A loop proline flanked by two tyrosines marks this site on the target, a Pseudoalteromonas protein containing a solute-binding protein family 3/N-terminal domain. The binder is a 120-residue nanobody.

Target sequence: MHTLYAVSAIVLLMMQLWSSSSWGTPAPLRICFERWWPYSYVDESMQAKGIEVDLIRYALSHSGTDVIFTELPYKRCVEAVNQGKLDFTLHVDETDGLAMLDQSFVNWELTLAVAIKRQESFYEQAVQRSPIILIAEEYPYPDEVYSALKALNADIVTRSYYESTDAQAKSFFATLSDSRVDAIVVDRTWAAKIIHDFDLPVALLHNLHIEPQYIGYHPNNEKKALRLQHLLSSIPESVKKEIERRYQQP

Starting nanobody: QLQLVESGGGLVQPGGSLRLSCEASGFTGNVGAMAWYRQAPGKQRELVAFITPGGFTNYADSVKGRFTISRDNAKNTVYLQMNSLRPEDTAIYYCAKLRLHGPLASPSYWGKGTPVTVSS

Here is the predicted structure of the unmutated complex.
């Protein structure tokens, strides 16, 4: 009777120690993003992919810490981080009320799209005559963009913001080929993909605006944030370049 | 954490005026671009006006010349002065913070709304 209870108590104690041992591995980091090809997206196999995803996986691969990515609308990513349900969200700027890591791997880039035949002559012609520049009516561009258009003495025309279908995207760019406008203000990454996918005779000029996007966290999560920041800062430049090349066109 | 609180709605006769206010709280920095939206009964929510931190403004065609958006960056407050009000302006008016992210612009935070009724 007493020896059976003693053996059972030792076995139960050992089982509790094993449970503690298996609990000793770090909990994975939980990172949210809204789709932004080619930086972060979920492919048809439901796997997180993209430049940012690959950089984060590389940074964590030598640390023993796993990562779980969740794709949500940006508002829901921010809410989940504020509630402590997720650790990080991608694509934050200073206006979102989150703490931010000190490094950025993604730039929001705004530029002018022109007919490809005007790529070399657009700015020279703009000195001679005020260019007609199309903007999306309901798109609140950064003030730097509006300042740049003013410096060009541009005649601003507007169109309703409809980028949800291929037909709407093609119609937006067709104004260049019809010579109805001289340039369009566009998001560089979106425009580059559309131009490539539909083989459009459109060139993208130098950026009017570049705004870095950061990894955001709740201020109370500073310990995890400093660790991730250190690991990201240790990524060799050659590795960053190699990862970026994976998502470039041939 | 960020909260948007509208005030200044009410009942007004056609041709009257109202001034809406939206105070942003929950952080101390630049709140970014701010907007007013409205939703009439049975209609989709529509943009009325937006204002950037640098003071650039844009208006829906239906309100140009009658409505004025402005901001006080020190108070993180956005205003909508509505003049020459018409029955068609009857709606719930929502303050929003706009988030720009890649090719999309969308409201990232919404206020609760303030009702405006224009009726004789």
């Amino acid at each position: 009777m007493h020896t059976l209870y003693a053996v059972s108590a030792i076995v139960l104690l050992m089982m509790q120690l094993w449970s503690s041992s298996s609990w000793g591995t770090p909990a994975p980091l939980r990172i949210c993003f809204e789709r932004w090809w080619p930086y972060s997206y979920v492919d048809e196999s439901m796997q997180a992919k993209g430049i940012e995803v690959d950089l984060i996986r590389y940074a964590l691969s030598h640390s023993g810490t796993d990562v779980i990515f969740t794709e949500l609308p940006y508002k829901r990513c921010v809410e989940a981080v504020n509630q402590g349900k997720l650790d990080f969200t991608l694509h934050v700027d200073e206006t979102d009320g989150l703490a931010m890591l000190d490094q950025s791997f993604v730039n929001w880039e705004l530029t002018l799209a022109v007919a490809i035949k005007r790529q070399e002559s657009f700015y020279e012609q703009a000195v001679q005559r005020s260019p007609i520049i199309l903007i999306a009516e309901e798109y609140p561009y950064p003030d730097e963009v509006y300042s740049a258009l003013k410096a060009l003495n541009a005649d601003i025309v507007t169109r309703s913001y409809y980028e949800s279908t291929d037909a709407q995207a093609k119609s937006f760019f067709a104004t260049l080929s019809d010579s109805r406008v001289d340039a369009i203000v566009v998001d560089r990454t979106w425009a580059a993909k559309i131009i490539h996918d539909f083989d459009l005779p459109v060139a993208l000029l130098h950026n009017l605006h570049i705004e870095p996007q950061y990894i955001g966290y709740h201020p109370n999560n500073e310990k995890k944030a400093l660790r991730l920041q250190h690991l990201l800062s240790s990524i060799p430049e050659s590795v960053k370049k190699e990862i970026e090349r994976r998502y470039q066109q041939p | 954490q960020l909260q948007l609180v509208e005030s200044g709605g009410g009942l007004v006769q056609p041709g009257g005026s109202l001034r809406l206010s939206c105070e942003a709280s929950g952080f101390t920095g630049n709140v970014g671009a701010m907007a007013w939206y409205r939703q009439a009964p049975g209609k989709q929510r529509e943009l009325v006006a937006f204002i950037t931190p640098g003071g650039f403004t844009n208006y829906a065609d239906s309100v140009k010349g009658r409505f004025t958006i402005s901001r006080d960056n020190a108070k993180n407050t956005v205003y909508l002065q509505m003049n020459s009000l018409r029955p068609e302006d009857t709606a719930i008016y929502y303050c929003a913070k706009l988030r720009l992210h890649g090719p999309l612009a969308s409201p990232s935070y919404w206020g609760k709304g303030t009702p405006v009724t224009v009726s004789s």

Every structure and binding outcome here is a computational prediction, not a measurement. Numbering runs sequentially along each chain, with no antibody scheme.

That proline is target P140, initially surrounded by binder A33, F50, L98 and L100. Each candidate makes swaps in the parent sequence, the best design so far.

## Candidate 1: T52A/N58V/P103V

Were the binder to take on T52A/N58V/P103V, the predicted result would be a large loss of binding. In the parent's CDR2, T52 hydrogen-bonds to target D143 and N58 grazes target E137. In CDR3, P103 rests against target D187 and W190.

The variant cannot be placed reliably on the target and is dropped. Losing the threonine hydroxyl is a plausible cost, but the three effects cannot be separated.

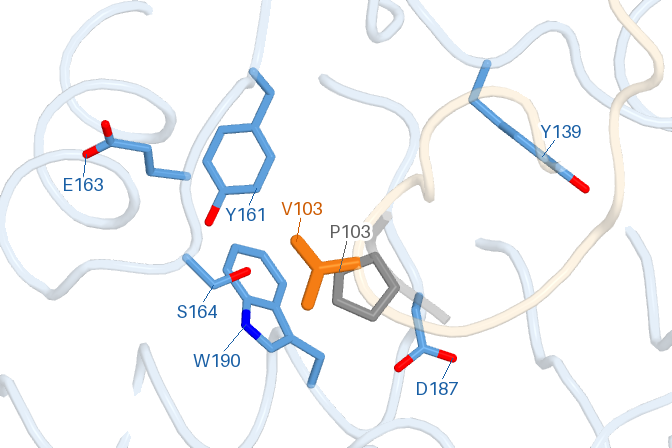
P103V is shown near target D187 and W190, with the old side chain gray, the new one orange and target residues blue. Each close-up shows one of several predicted models, with close polar atoms joined by dashes; the text counts only contacts that most of the models share.

## Candidate 2: P53I/K97Q/H101N

The binder with P53I/K97Q/H101N is predicted to fall far short of the parent sequence, which stays. P53 in CDR2 only brushes target D143. In CDR3, K97 hydrogen-bonds to target T95 and forms a salt bridge with target D96, while H101 nestles among target W36, Y74 and H91.

No dependable pose emerges. Glutamine lacks lysine's charge and asparagine lacks histidine's ring, so either could contribute.

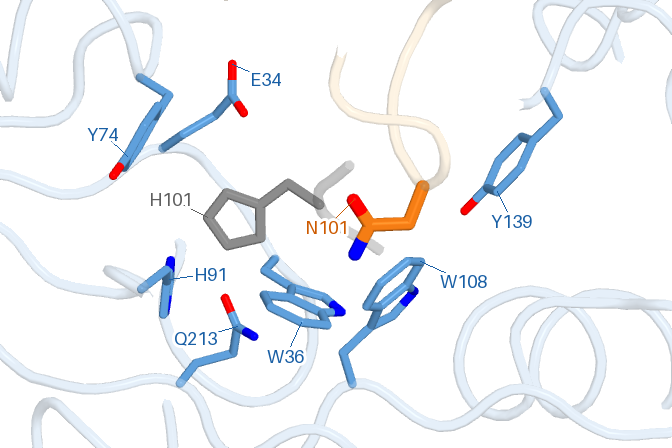
H101N is overlaid on the parent's pose beside target W36, Y74 and H91.

## Candidate 3: F50I/G55K/R99Q

Introducing F50I/G55K/R99Q raises the binder's predicted affinity. In CDR2, I50 keeps phenylalanine's contacts with target E138 and P140 but loses target Y139, and K55 finds no steady partner. In CDR3, Q99 still meets target Y74 but gives up arginine's polar bonds to target H91, D96 and Q213. Elsewhere, binder N58 gains a hydrogen bond to target Y146.

These contacts do not readily explain the gain, although lysine's charge may suit the acidic surface around target D143. All three swaps carry forward.

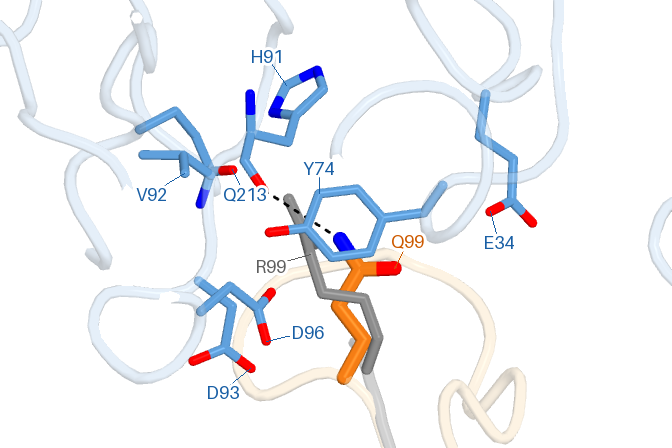
R99Q is shown with target Y74, H91, D96 and Q213.

## Candidate 4: I50F/S106Y

Compared with the parent sequence, I50F/S106Y is predicted to enhance affinity. The restored phenylalanine reaches target Y139 again, and binder L100 regains target W108. In CDR3, S106 lightly touches target E34, while the larger tyrosine skims target Y74 as well.

An aromatic ring at position 50 may cover the target's proline loop better than isoleucine does, though neither swap is tested alone. Both are kept.

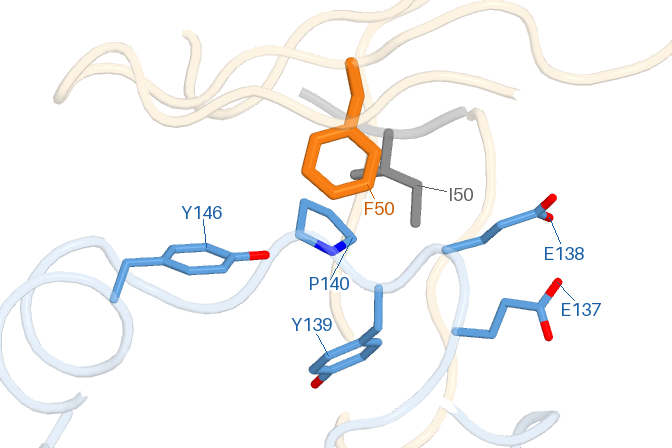
I50F is shown beside target E138, Y139 and P140.

## Candidate 5: V31I/S108N

With V31I/S108N in place, modelled binding is weaker than for the parent sequence. In CDR1, V31 has no steady contact, and isoleucine only just reaches target T95. In CDR3, the backbone hydrogen bond from S108 to target K75 disappears with asparagine.

Binder K97 also loses its salt bridge, which in this parent is to target D93. New hydrogen bonds, including one from binder N30 to target E94, apparently fail to compensate. Neither swap is kept.

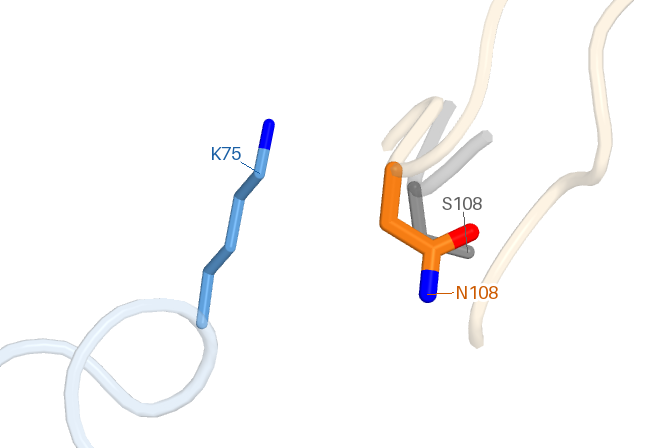
S108N is shown next to target K75.

## Candidate 6: P53T/L98M

Taking on P53T/L98M would be expected to weaken binding, so the parent stands. Threonine at position 53 brushes target D143 as proline does, and methionine at CDR3 position 98 meets target P140 as leucine does.

Binder A105 loses its contact with target P140, but others form, leaving no clear explanation. Both new residues are more flexible, which may make the loops costlier to order.

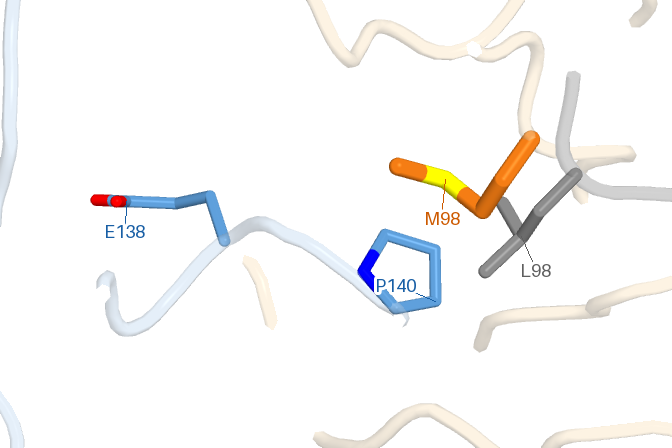
L98M is shown with target E138 and P140.

## Candidate 7: G54R

The binder with G54R underperforms the parent sequence by a wide margin in the prediction. G54 in CDR2 hydrogen-bonds through its backbone to D143, on a target helix. With arginine, no trustworthy pose is found.

Although its charge suits an aspartate, this close approach probably needs glycine's small size or backbone freedom. Glycine stays.

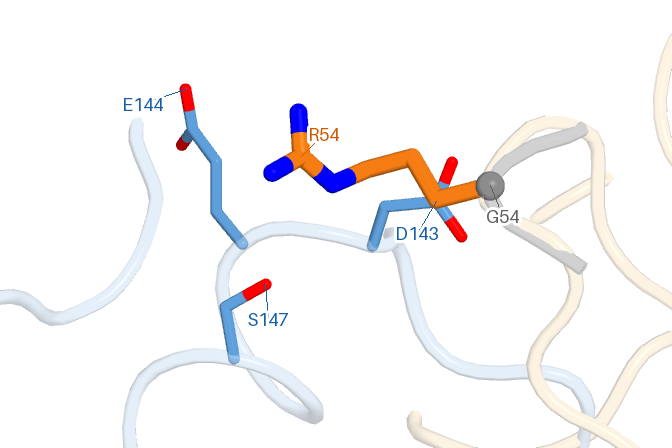
G54R is overlaid on the parent's pose near target D143, E144 and S147.

## Candidate 8: T28I/T52S/H101G

Introducing T28I/T52S/H101G sharply lowers computed affinity. In the parent, T28 of CDR1 grazes target E94, T52 bonds to target D143 and leans on target Y146, and H101 lies against target Y74 and H91.

The variant's placement is uncertain, and it is set aside. Serine retains a hydroxyl whereas glycine removes the entire histidine side chain, making H101G a reasonable but unproven suspect.

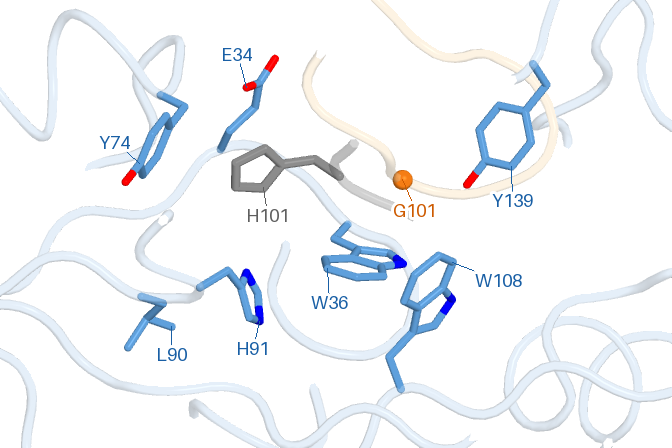
H101G is overlaid on the parent's pose among target W36, Y74 and H91.

## Candidate 9: Q99R

Relative to the parent sequence, Q99R is predicted to improve affinity. Glutamine lies against target Y74 and D93. The restored arginine keeps the tyrosine contact and hydrogen-bonds to the backbone of target H91. Nearby, binder H101 trades target Y74 for target W36 and a bond to the backbone of target E34.

Arginine's reach and charge plausibly suit this acid-lined region. The swap is kept and, being alone, earns the credit.

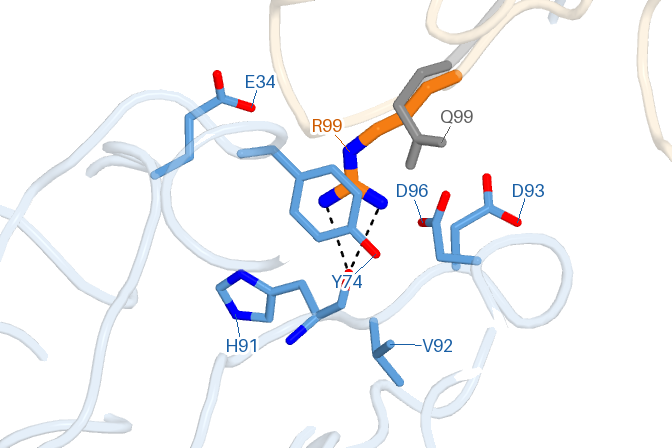
Q99R is shown with target Y74, H91 and D93.

## Candidate 10: N30K/H101T

With N30K/H101T in place, predicted binding is weaker than for the parent sequence. Position 30 in CDR1 only skims target E94 and T95 with either residue. H101 contacts target E34, W36 and H91 and bonds to the backbones of target E34 and R35.

Threonine bonds to target E34 and touches target W36 but loses the rest, suggesting that it underfills the pocket. The parent is retained.

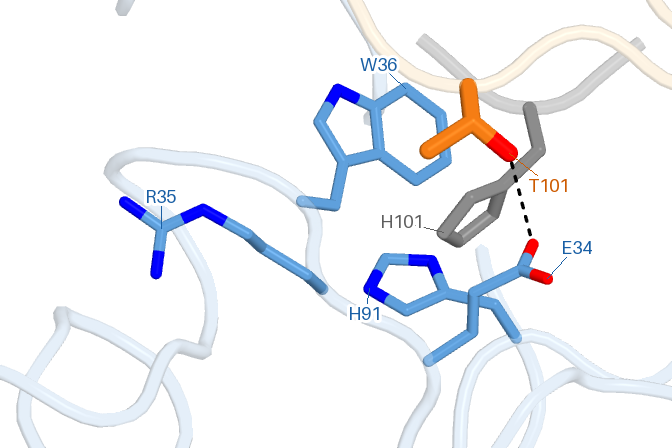
H101T is shown among target E34, R35, W36 and H91.

## Candidate 11: L100I/H101I/P103L

Were the binder to adopt L100I/H101I/P103L, the expected result would be much poorer binding. Within CDR3, I100 keeps most of leucine's packing but loses target P142. I101 touches target W36 and H91 without histidine's hydrogen bonds, and L103 replaces proline's packing against target Y161 with glancing contacts.

Hydrophobic bulk seems a poor substitute for shape and polar pairing, though blame cannot be apportioned. None of the swaps carries forward.

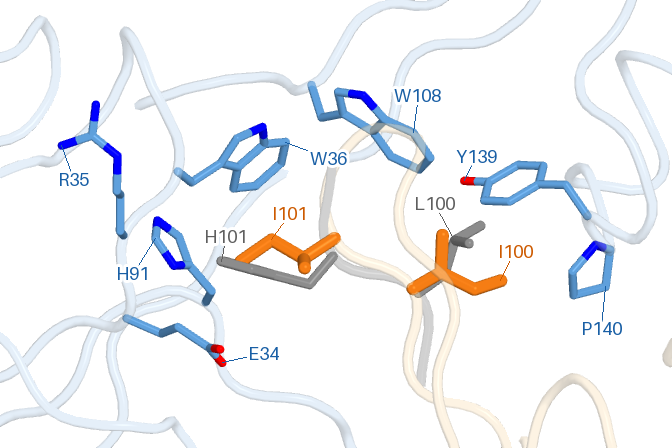
H101I and L100I are shown with target W36, H91, W108, Y139 and P140.

## Candidate 12: G54A/F56Y

The binder with G54A/F56Y is predicted to trail the parent sequence. A54 preserves the backbone bond to target D143 and now presses against that residue. Further along CDR2, F56 contacts target D143 and Y146, whereas tyrosine keeps only the latter. Binder T52 also loses target Y146.

The added methyl or hydroxyl may nudge the loop out of position. Both swaps are discarded.

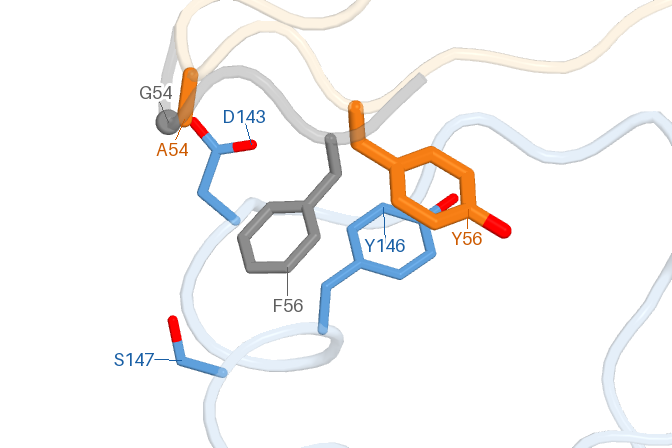
F56Y and G54A are shown beside target D143, Y146 and S147.

## Candidate 13: K97D

Introducing K97D greatly lowers predicted affinity. The parent's K97 forms a salt bridge with target D93 and rests on target T95, while the aspartate variant has no reliable pose.

Reversing the charge probably turns attraction into repulsion along this acidic stretch. Lysine stays.

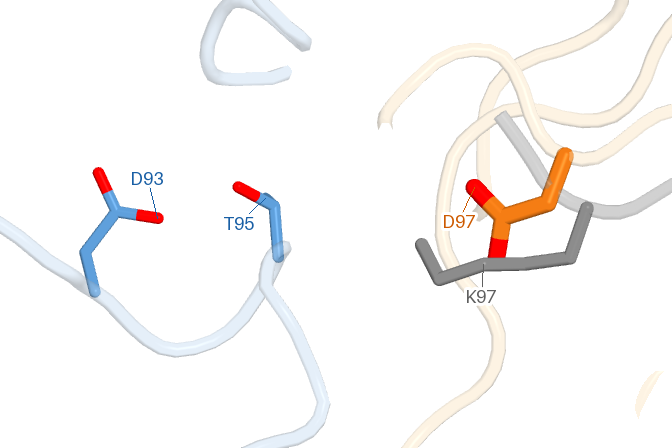
K97D is shown with target D93 and T95.

## Candidate 14: A33T/G54L/L98K

Compared with the parent sequence, A33T/G54L/L98K is predicted to reduce affinity severely. T33 in CDR1 and K98 still meet target P140, and L54 keeps the backbone bond to target D143 while adding packing there. However, binder L100 loses target W108 and Y139, and binder F56 loses target D143.

Polar groups around the proline, bulk at position 54, or both may disturb the fit. The parent is unchanged.

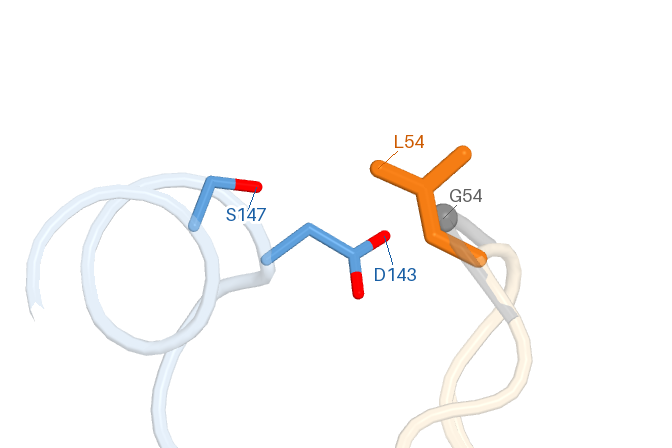
G54L is shown near target D143 and S147.

## The design and its interface

The best design overall is candidate 9, predicted to bind far better than the start. With F50 and R99 restored, it differs only by G55K/S106Y. In its confidently modelled interface, Y106 packs against and hydrogen-bonds to target E34, while K55 has no steady contact. Their separate contributions are unknown.

Final sequence: QLQLVESGGGLVQPGGSLRLSCEASGFTGNVGAMAWYRQAPGKQRELVAFITPGKFTNYADSVKGRFTISRDNAKNTVYLQMNSLRPEDTAIYYCAKLRLHGPLAYPSYWGKGTPVTVSS

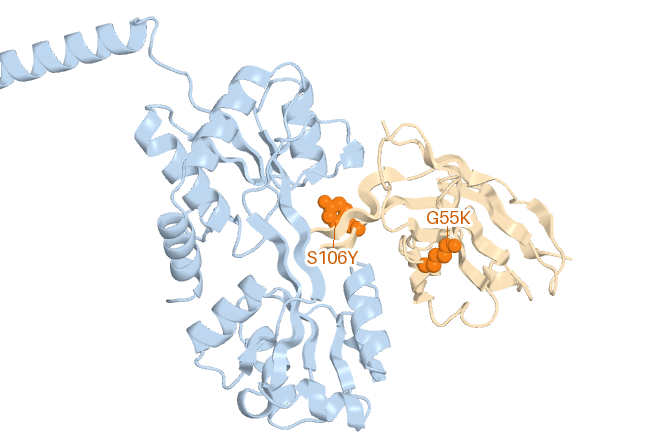
The whole complex shows the target in pale blue and the binder in pale orange, with binder K55 and Y106 as orange spheres.

The predictions favor a nonpolar cover over target Y139 and P140, supplied by binder A33, F50, L98 and L100. Along the target stretch from H91 to D96, they favor long, positive side chains at binder positions 97 and 99, each supported by a single swap. Against target D143 and Y146, they favor binder G54, flanked by the hydroxyl of T52 and the ring of F56. Near target E34, the preferred design offers rings that can hydrogen-bond, binder H101 and Y106, and it carries K55 at the edge of the interface.

The clearest things to avoid are an acid at binder position 97 and bulk at 54. Every candidate replacing binder T52, P53, L98, H101 or P103 also has weaker predicted binding, although always alongside other swaps.